The surface this binder covers is made of two helices and the edge of a neighbouring beta sheet. The helices present a patch of small and aliphatic side chains bordered by polar and charged ones, while the sheet edge offers backbone groups for hydrogen bonding. The target is a RelE/ParE family toxin from a type II toxin-antitoxin system of Aeromonas, and the binder is an 82-residue minibinder.

Target sequence: MNQYYNVQLTDTAINSLAICQNYKAKQLGGDFVAAKAAIAALATSAQNDLASRPLSFPLCMTAVEYGMDNVRERISKDGYRTLFTLDEGTNTVYITLVLHQKQNIVQALYTHCIIR

Starting binder sequence: MGLVRAFLRRFFRRKGRRASASDPELLALAAYLDRSGFGERLQARFPGGDEEPPPVPRDVRIPLSFFLDLLEAVEAFERALA

Structure prediction before any mutation:
Amino acid sequence: MNQYYNVQLTDTAINSLAICQNYKAKQLGGDFVAAKAAIAALATSAQNDLASRPLSFPLCMTAVEYGMDNVRERISKDGYRTLFTLDEGTNTVYITLVLHQKQNIVQALYTHCIIR
Amino acid sequence: MGLVRAFLRRFFRRKGRRASASDPELLALAAYLDRSGFGERLQARFPGGDEEPPPVPRDVRIPLSFFLDLLEAVEAFERALA
Repeated sequence: MNQYYNVQLTDTAINSLAICQNYKAKQLGGDFVAAKAAIAALATSAQNDLASRPLSFPLCMTAVEYGMDNVRERISKDGYRTLFTLDEGTNTVYITLVLHQKQNIVQALYTHCIIR
Repeated sequence: MGLVRAFLRRFFRRKGRRASASDPELLALAAYLDRSGFGERLQARFPGGDEEPPPVPRDVRIPLSFFLDLLEAVEAFERALA
């Protein structure tokens, strides 16, 4: 049975989205309009999937290696990784990081998840 | 109050929310807009405004749908300036 989940961004996720948008703009030769549109498309797709079927996405195995066994990941068609946790008690998905697969996921997890 | 925070207070009001310039949710989104270049583009169009670096908020949570509405509002605003 599918549930409808509330999808929330944390402060660390919001900050990481700005980094992703800037990276995308550089890839596009400074086209900030196109970069913002790409981030909006990524976020729209994540909203649809995570509101309806968050459990269909696997655990982030890198996070498991650091003792965080409740972090899941969604990978977009163009290589963006969205890390999230799920609170079944409140039917809420918390997006904790968004980063491109070429970014250093270990450093990002350490910076935002371990030293908090 | 800087240009980015003024934009956000207007956006929050249009969404039916009362928000001071110091609300943590507003500050988190202000940091996003500043870091993603919107603040720089505003400053280029409206020079001489007071612009302070936004504080870095912690433990903020906002609906993803609210963030998407912000991105639409930014695009509409930038289109009106073009």

All structures here are computed, and every effect on binding is a judgement drawn from a predicted interface, with nothing measured.

In the starting design, a short binder strand and its flanks run along the sheet edge, with binder V60, I62 and L64 making backbone hydrogen bonds to target D11, L9 and V7 respectively. Binder helix 4 lays L64, F67, L68 and L71 across the nonpolar patch, and helix 2 brings Y32 and R35 to the target helix that runs from about D11 to N22. Each step makes one or more changes to the parent sequence, meaning the best binder so far.

Step 1 combines I62V, in the strand, with E75D, in helix 4. Besides its backbone bond to target L9, I62 rests against target I14, while E75 only grazes target K36. The modelled interface improves, and both changes enter the parent sequence. V62 keeps the isoleucine's contacts, and D75 forms a salt bridge with target K36. Nearby, binder R61 gains contact with target T10 and loses its hydrogen bond to target Y94. The shorter acid may place its charge better for the lysine, though the two changes cannot be judged separately.

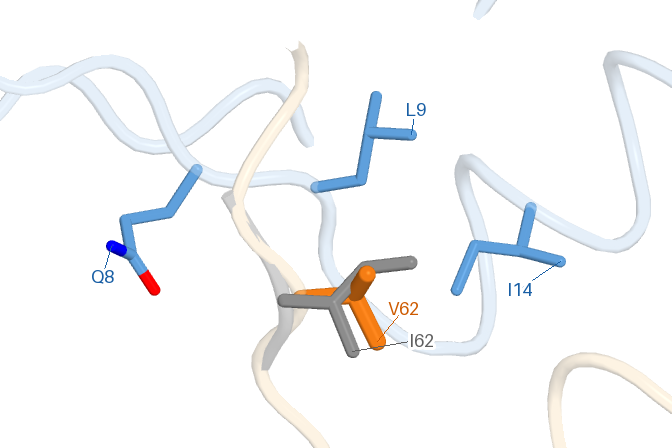
I62V beside target Q8, L9 and I14, with the old side chain in gray, the new one in orange and target residues in blue. Only one of the repeated predictions is pictured each time, with dashes for its possible hydrogen bonds; a bond that most other predictions lack is treated as absent in the text.

Step 2 makes the single change F77V in helix 4, where the phenylalanine has no consistent contact with the target. The variant ranks about level with the parent sequence and is not kept. V77 makes no lasting contact either, although binder V60 now leans on target D11. The ring seems to matter little to the interface.

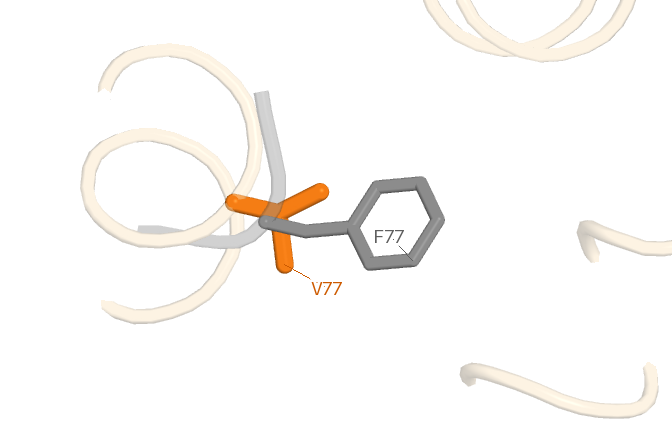
F77V, with no target residue near enough to be drawn.

Step 3 brings together Y32H, L68M and D75Q. In helix 2, Y32 lies against target I14 and A18 and hydrogen bonds to Q21. In helix 4, L68 covers target A40 and A43, and D75 pairs with target K36. This variant is predicted to bind far worse. It cannot be placed reliably on the target, so there are no new contacts to read. A smaller, more polar ring, a more flexible side chain and a lost charge could each contribute.

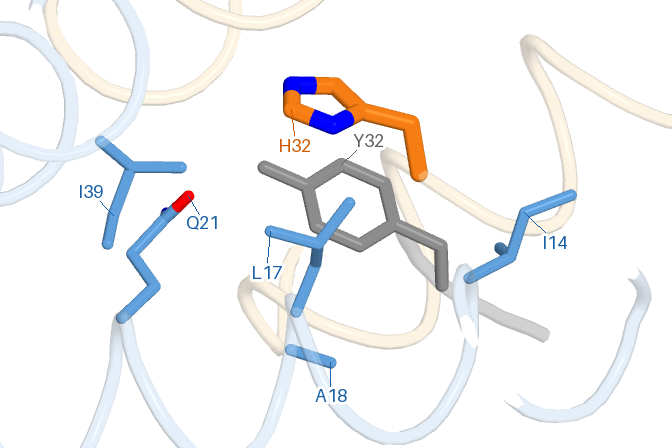
Y32H overlaid on the parent's pose, with target I14, L17, A18, Q21 and I39.

Step 4 tries S36T in helix 2 with S65R and F66L in helix 4. S36 brushes target A18, Q21 and N22, S65 just reaches target Q47, and F66 has no regular partner on the target. The predicted effect is positive, and all three changes are carried forward. T36 now sits against target A18 and Q21, R65 lightly touches target Q3 and Q47, and L66 stays out of contact. Binder L68 also extends its contact to target T44. Threonine's extra methyl group plausibly fills a small gap against the target helix, but its share of the gain is not isolated.

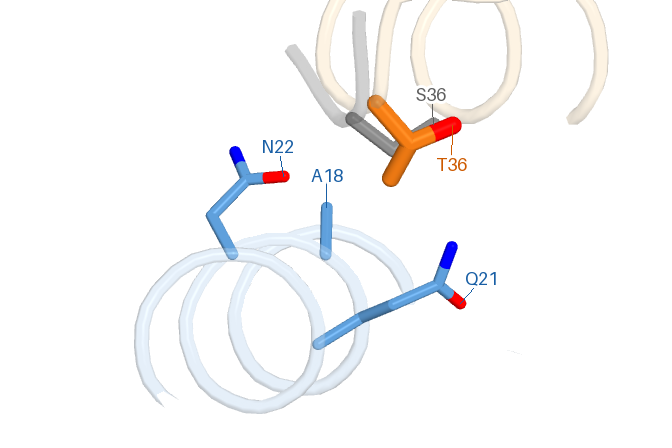
S36T next to target A18, Q21 and N22.

Step 5 replaces two valines, as V60W and V74W. The loop residue V60 makes backbone hydrogen bonds with target D11, and V74 in helix 4 touches target K36. The modelled interface deteriorates sharply, and no dependable binding geometry emerges. Tryptophan is much larger than valine, so one or both sites may lack room for it.

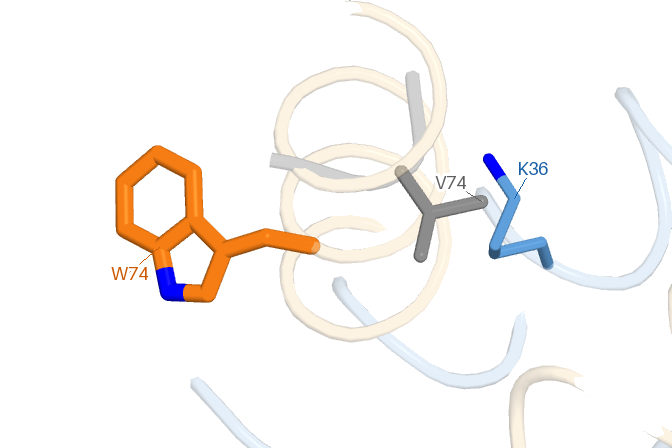
V74W superimposed on the parent's pose, beside target K36.

In step 6 the changes are R58K, L68F and E78M. R58, in the loop, lies near the similarly charged target R116. L68 contacts target A40, A43 and T44, and E78, further along helix 4, skims target F32 and K36. The variant scores far below the parent sequence, with its position on the target uncertain. One suspect is the rigid phenyl ring at 68, which may not fit where leucine lies close to the target helix, though the other changes could also be responsible.

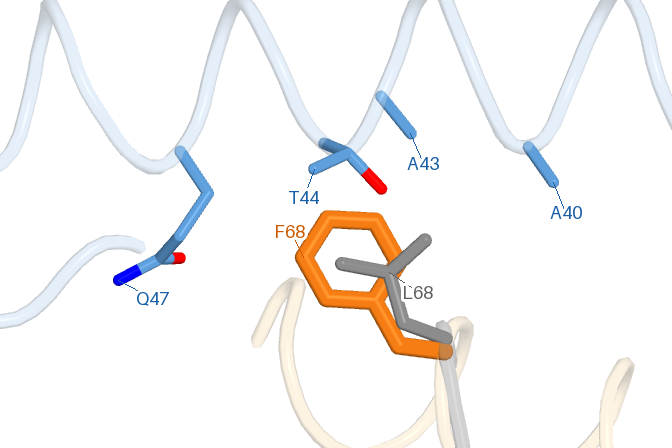
L68F laid onto the parent's pose, with target A40, A43, T44 and Q47.

Step 7 changes that same leucine alone, as L68S, at its seat on target A40, A43 and T44. The predicted effect is strongly negative, and the binder has no trustworthy placement. Serine is probably too short and polar to cover the methyl groups of this patch. Since the variants carrying methionine or phenylalanine here also fared badly, leucine's shape may count along with its hydrophobicity.

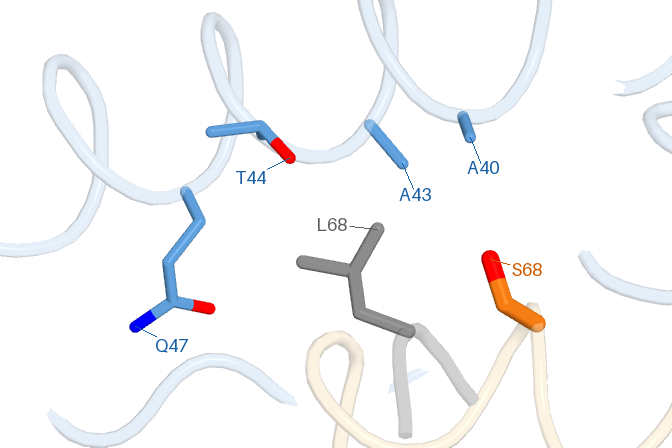
L68S facing target A40, A43, T44 and Q47.

Step 8 is R58Q, at the loop arginine that sits close to target R116. The modelled interface is essentially unchanged in quality, and the parent sequence retains R58. Q58 makes only glancing contact with target D11 and R116. Removing a like-charge pair might be expected to help, but any repulsion here is probably weak, perhaps because both side chains are flexible and screened by water.

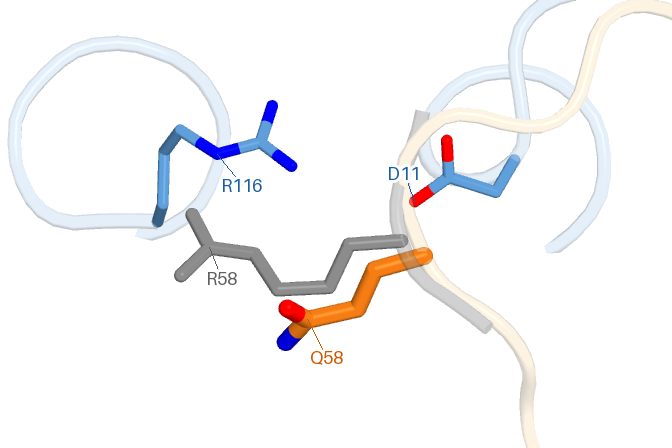
R58Q with target D11 and R116.

Step 9 alters two neighbours, with V60K and R61Y. V60 bonds through the backbone with target D11, and R61, in the strand, lies against target Y94. The pair ranks far worse, leaving no clear bound arrangement. Backbone bonds can in principle survive a side-chain swap, but valine favors an extended backbone more than lysine does, so the pairing may loosen. A tyrosine at 61 might also fit poorly beside target Y94.

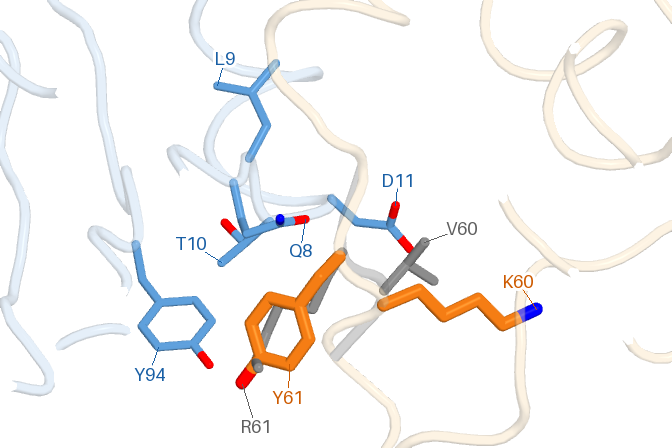
V60K and R61Y alongside target Q8, L9, T10, D11 and Y94.

Step 10 pairs R58D with L64W. R58 is the neighbour of target R116, while L64, at the start of helix 4, bonds to the backbone of target V7 and nestles among V7, L9 and Q47. The result is predicted to bind much worse, and its contacts cannot be assigned with confidence. An acid at 58 should suit a nearby arginine, which makes crowding by tryptophan the likelier cause, although aspartate could disturb the loop.

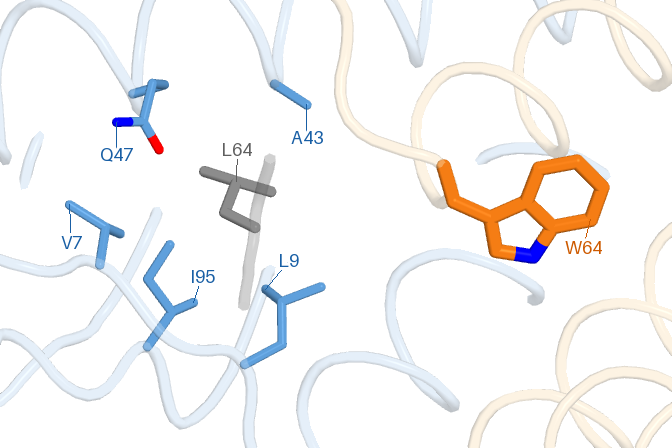
L64W overlaid on the parent's pose, among target V7, L9, A43, Q47 and I95.

Step 11 turns an acid into its amide with D59N. This loop aspartate has a backbone hydrogen bond with target D11, which also puts two negative charges close together. The variant scores far below the parent sequence and has no reliable docked position. The contacts do not explain this, since asparagine removes the apparent repulsion at almost the same size. The aspartate may help shape the loop or balance nearby positive charges.

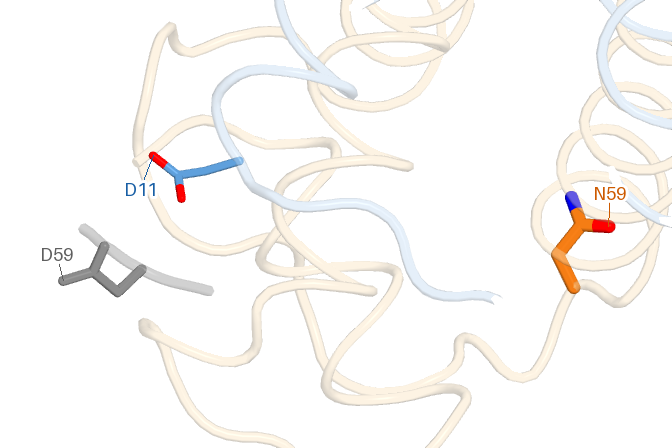
D59N superimposed on the parent's pose, next to target D11.

Step 12 introduces P63R in the strand, where proline makes only light contact with target V7 and Q8. The modelled interface deteriorates greatly, to the point that the binder's placement is uncertain. So little direct contact suggests a structural role. Proline restricts the backbone, and it may hold binder V62 and L64 in position for their hydrogen bonds to the sheet edge.

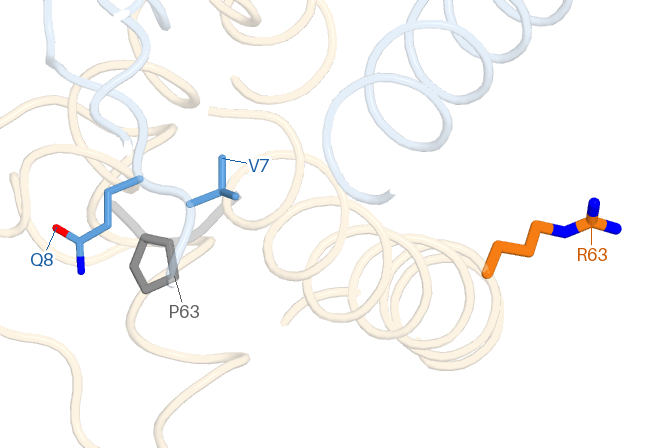
P63R laid onto the parent's pose, beside target V7 and Q8.

Step 13 makes V62M, L64G and R65S around that proline. V62 pairs with target L9 and touches I14, L64 pairs with target V7 and contacts V7, L9 and Q47, and R65 grazes target Q3 and Q47. Together they rank far worse, with no credible pose to inspect. Glycine removes a nonpolar side chain and frees the backbone where strand meets helix, a plausible cause that cannot be separated from the other two.

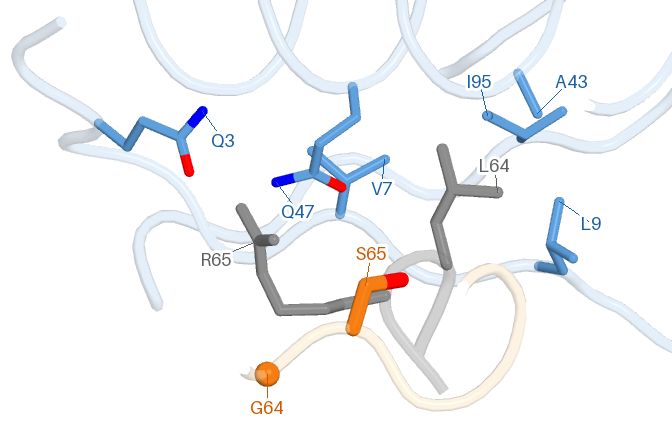
L64G and R65S overlaid on the parent's pose, with target Q3, V7, L9, A43, Q47 and I95.

Step 14 consists of Y32R, L64I and D75N. Y32 covers target I14 and A18 and bonds to Q21, L64 sits at target V7, L9 and Q47, and D75 holds the salt bridge to target K36. The predicted effect is negative and large. The binder shifts, R32 finds no stable contact, and binder R35 loses its hold on target N15, A18 and N22. I64 keeps the leucine's contacts and adds target A43, while N75 trades the salt bridge for contact with target V33 and K36 and a hydrogen bond to the V33 backbone. The losses cluster on helix 2, pointing toward Y32R without proving it responsible.

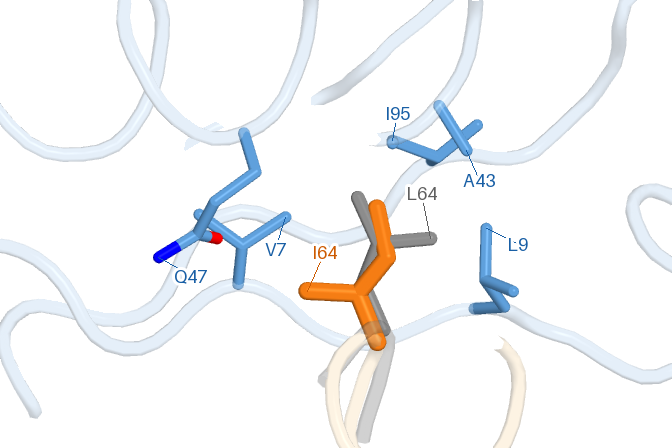
L64I among target V7, L9, A43, Q47 and I95.

Step 15 is D34F, at a helix 2 aspartate with no sustained target contact. The variant scores above the parent sequence and replaces it. F34 does not engage the target either, but binder Y32 now presses against target Q21, and binder V56 settles onto target D11 and I14. Binder V60 loses one backbone hydrogen bond to target D11. The benefit appears indirect, perhaps through altered packing of helix 2 and the loop within the binder.

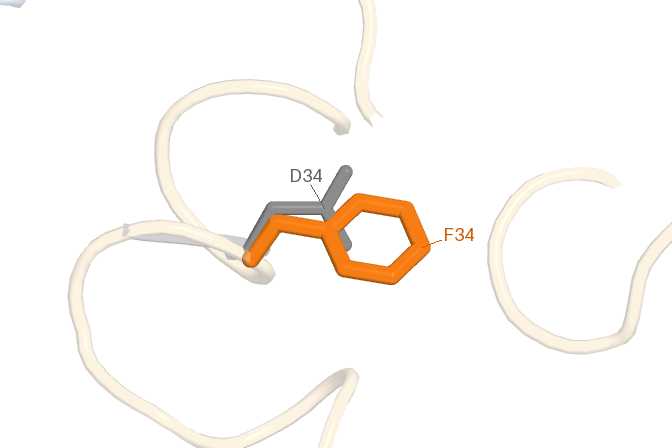
D34F, with no target residue close enough to appear.

Step 16 couples D59Y with F67I. In the current parent sequence, D59 has a salt bridge to target R116 as well as its backbone bond with target D11, and F67 in helix 4 reaches target L9, L17 and I39. This design is predicted to bind far worse, and no well-defined complex results. Tyrosine cannot supply the salt bridge, and isoleucine may be too short to span those nonpolar residues. Position 59 has already proved sensitive alone, so the cost of F67I remains unknown.

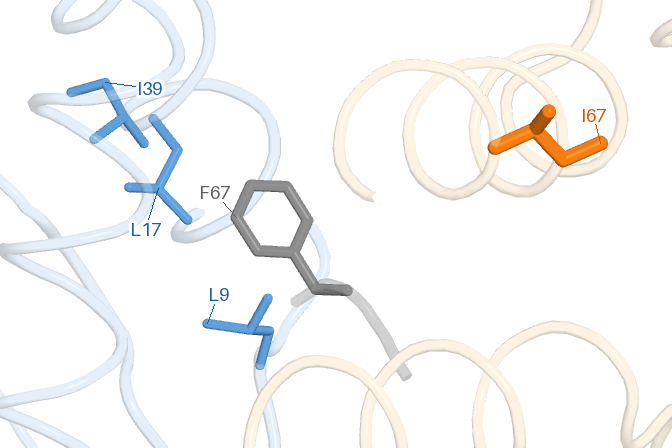
F67I superimposed on the parent's pose, with target L9, L17 and I39.

Step 17 makes Y32A by itself. The tyrosine now lies across target I14, L17, A18 and Q21 and hydrogen bonds to Q21. The modelled interface deteriorates severely. A32 scarcely reaches target I14 and A18, and other contacts go too: binder V56 with target I14, binder F67 with target I39, and binder L71 with target K36. A new salt bridge from binder E78 to target K36 does not compensate. The tyrosine seems both to cover the target helix and to support the packing around it, which fits the poor showing of the variants with histidine or arginine here.

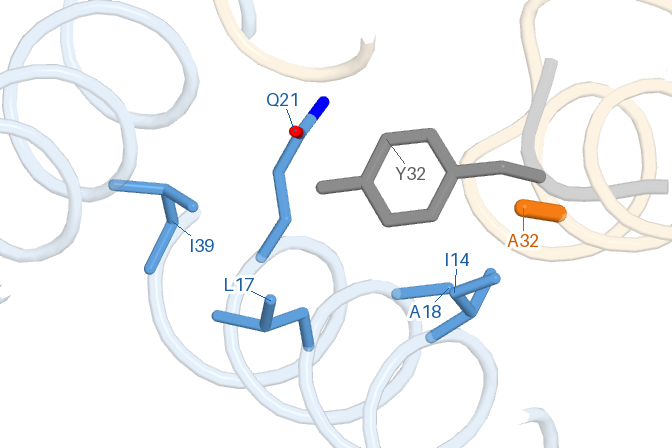
Y32A opposite target I14, L17, A18, Q21 and I39.

Step 18 joins P57S in the loop with L71F in helix 4. P57 has faint contact with target D11, and L71 rests on target K36, I39 and A40. The variant ranks worse and is set aside. Both new residues keep the same partners, and binder R61 gains contact with target Q8, but binder V56 leaves target I14 and binder D59 loses its backbone bond and its like-charge contact with target D11. With the losses falling in the loop, added flexibility from serine is a reasonable guess, though the larger ring at 71 may contribute.

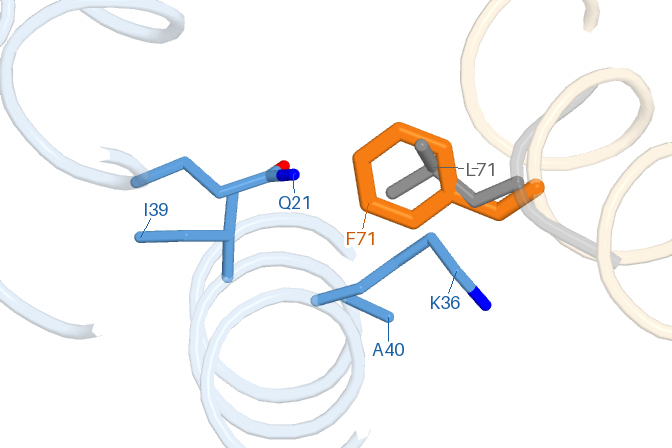
L71F with target Q21, K36, I39 and A40.

Step 19 applies L71Y and D75H, replacing the leucine on target K36, I39 and A40 and the aspartate paired with K36. It scores far below the parent sequence. Y71 hydrogen bonds to target Q21 and the K36 backbone and still touches K36 and A40, but H75 hardly meets target K36. The binder shifts, and its Y32 loses contact with target L17 and A18 along with its bond to Q21. The new hydroxyl may compete with binder Y32 for target Q21, and the missing salt bridge probably adds to the cost.

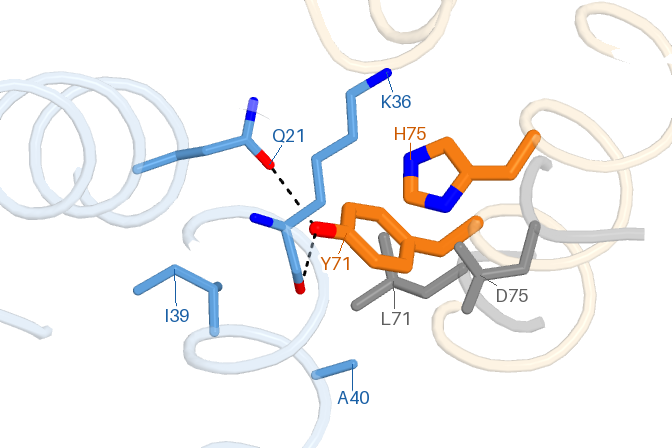
L71Y and D75H near target Q21, K36, I39 and A40.

The best design overall is the one from step 15, carrying D34F, S36T, I62V, S65R, F66L and E75D. It ranks far better than the starting design, and its interface is predicted with confidence.

Final binder sequence: MGLVRAFLRRFFRRKGRRASASDPELLALAAYLFRTGFGERLQARFPGGDEEPPPVPRDVRVPLRLFLDLLEAVDAFERALA

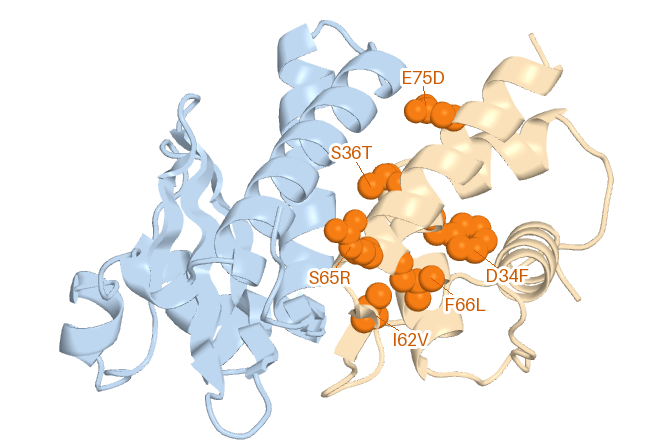
The whole final complex, with the target in pale blue, the binder in pale orange and side chains that differ from the start as orange spheres.

Against this target, the predictions favor a binder that pairs its backbone with target V7, L9 and D11 and covers the adjoining helices with closely fitted nonpolar side chains. Single changes give the clearest evidence for four binder positions: tyrosine at 32 to cover target I14, L17 and A18 and bond to Q21, leucine at 68 over target A40, A43 and T44, aspartate at 59 near target R116, and proline at 63, probably for backbone shape. Phenylalanine at binder 34 is also favored, despite making no direct contact.

Evidence from combined changes is less certain, but supports binder valines at 60 and 62, leucines at 64 and 71, phenylalanine at 67, threonine at 36, and aspartate at 75 facing target K36. Binder positions 58 and 77 each tolerate the one substitution tried alone. The predictions argue against trimming binder Y32 or L68 to a small residue or neutralizing D59 and, more tentatively, against putting large aromatic rings where the binder's valines and leucines already fit the target.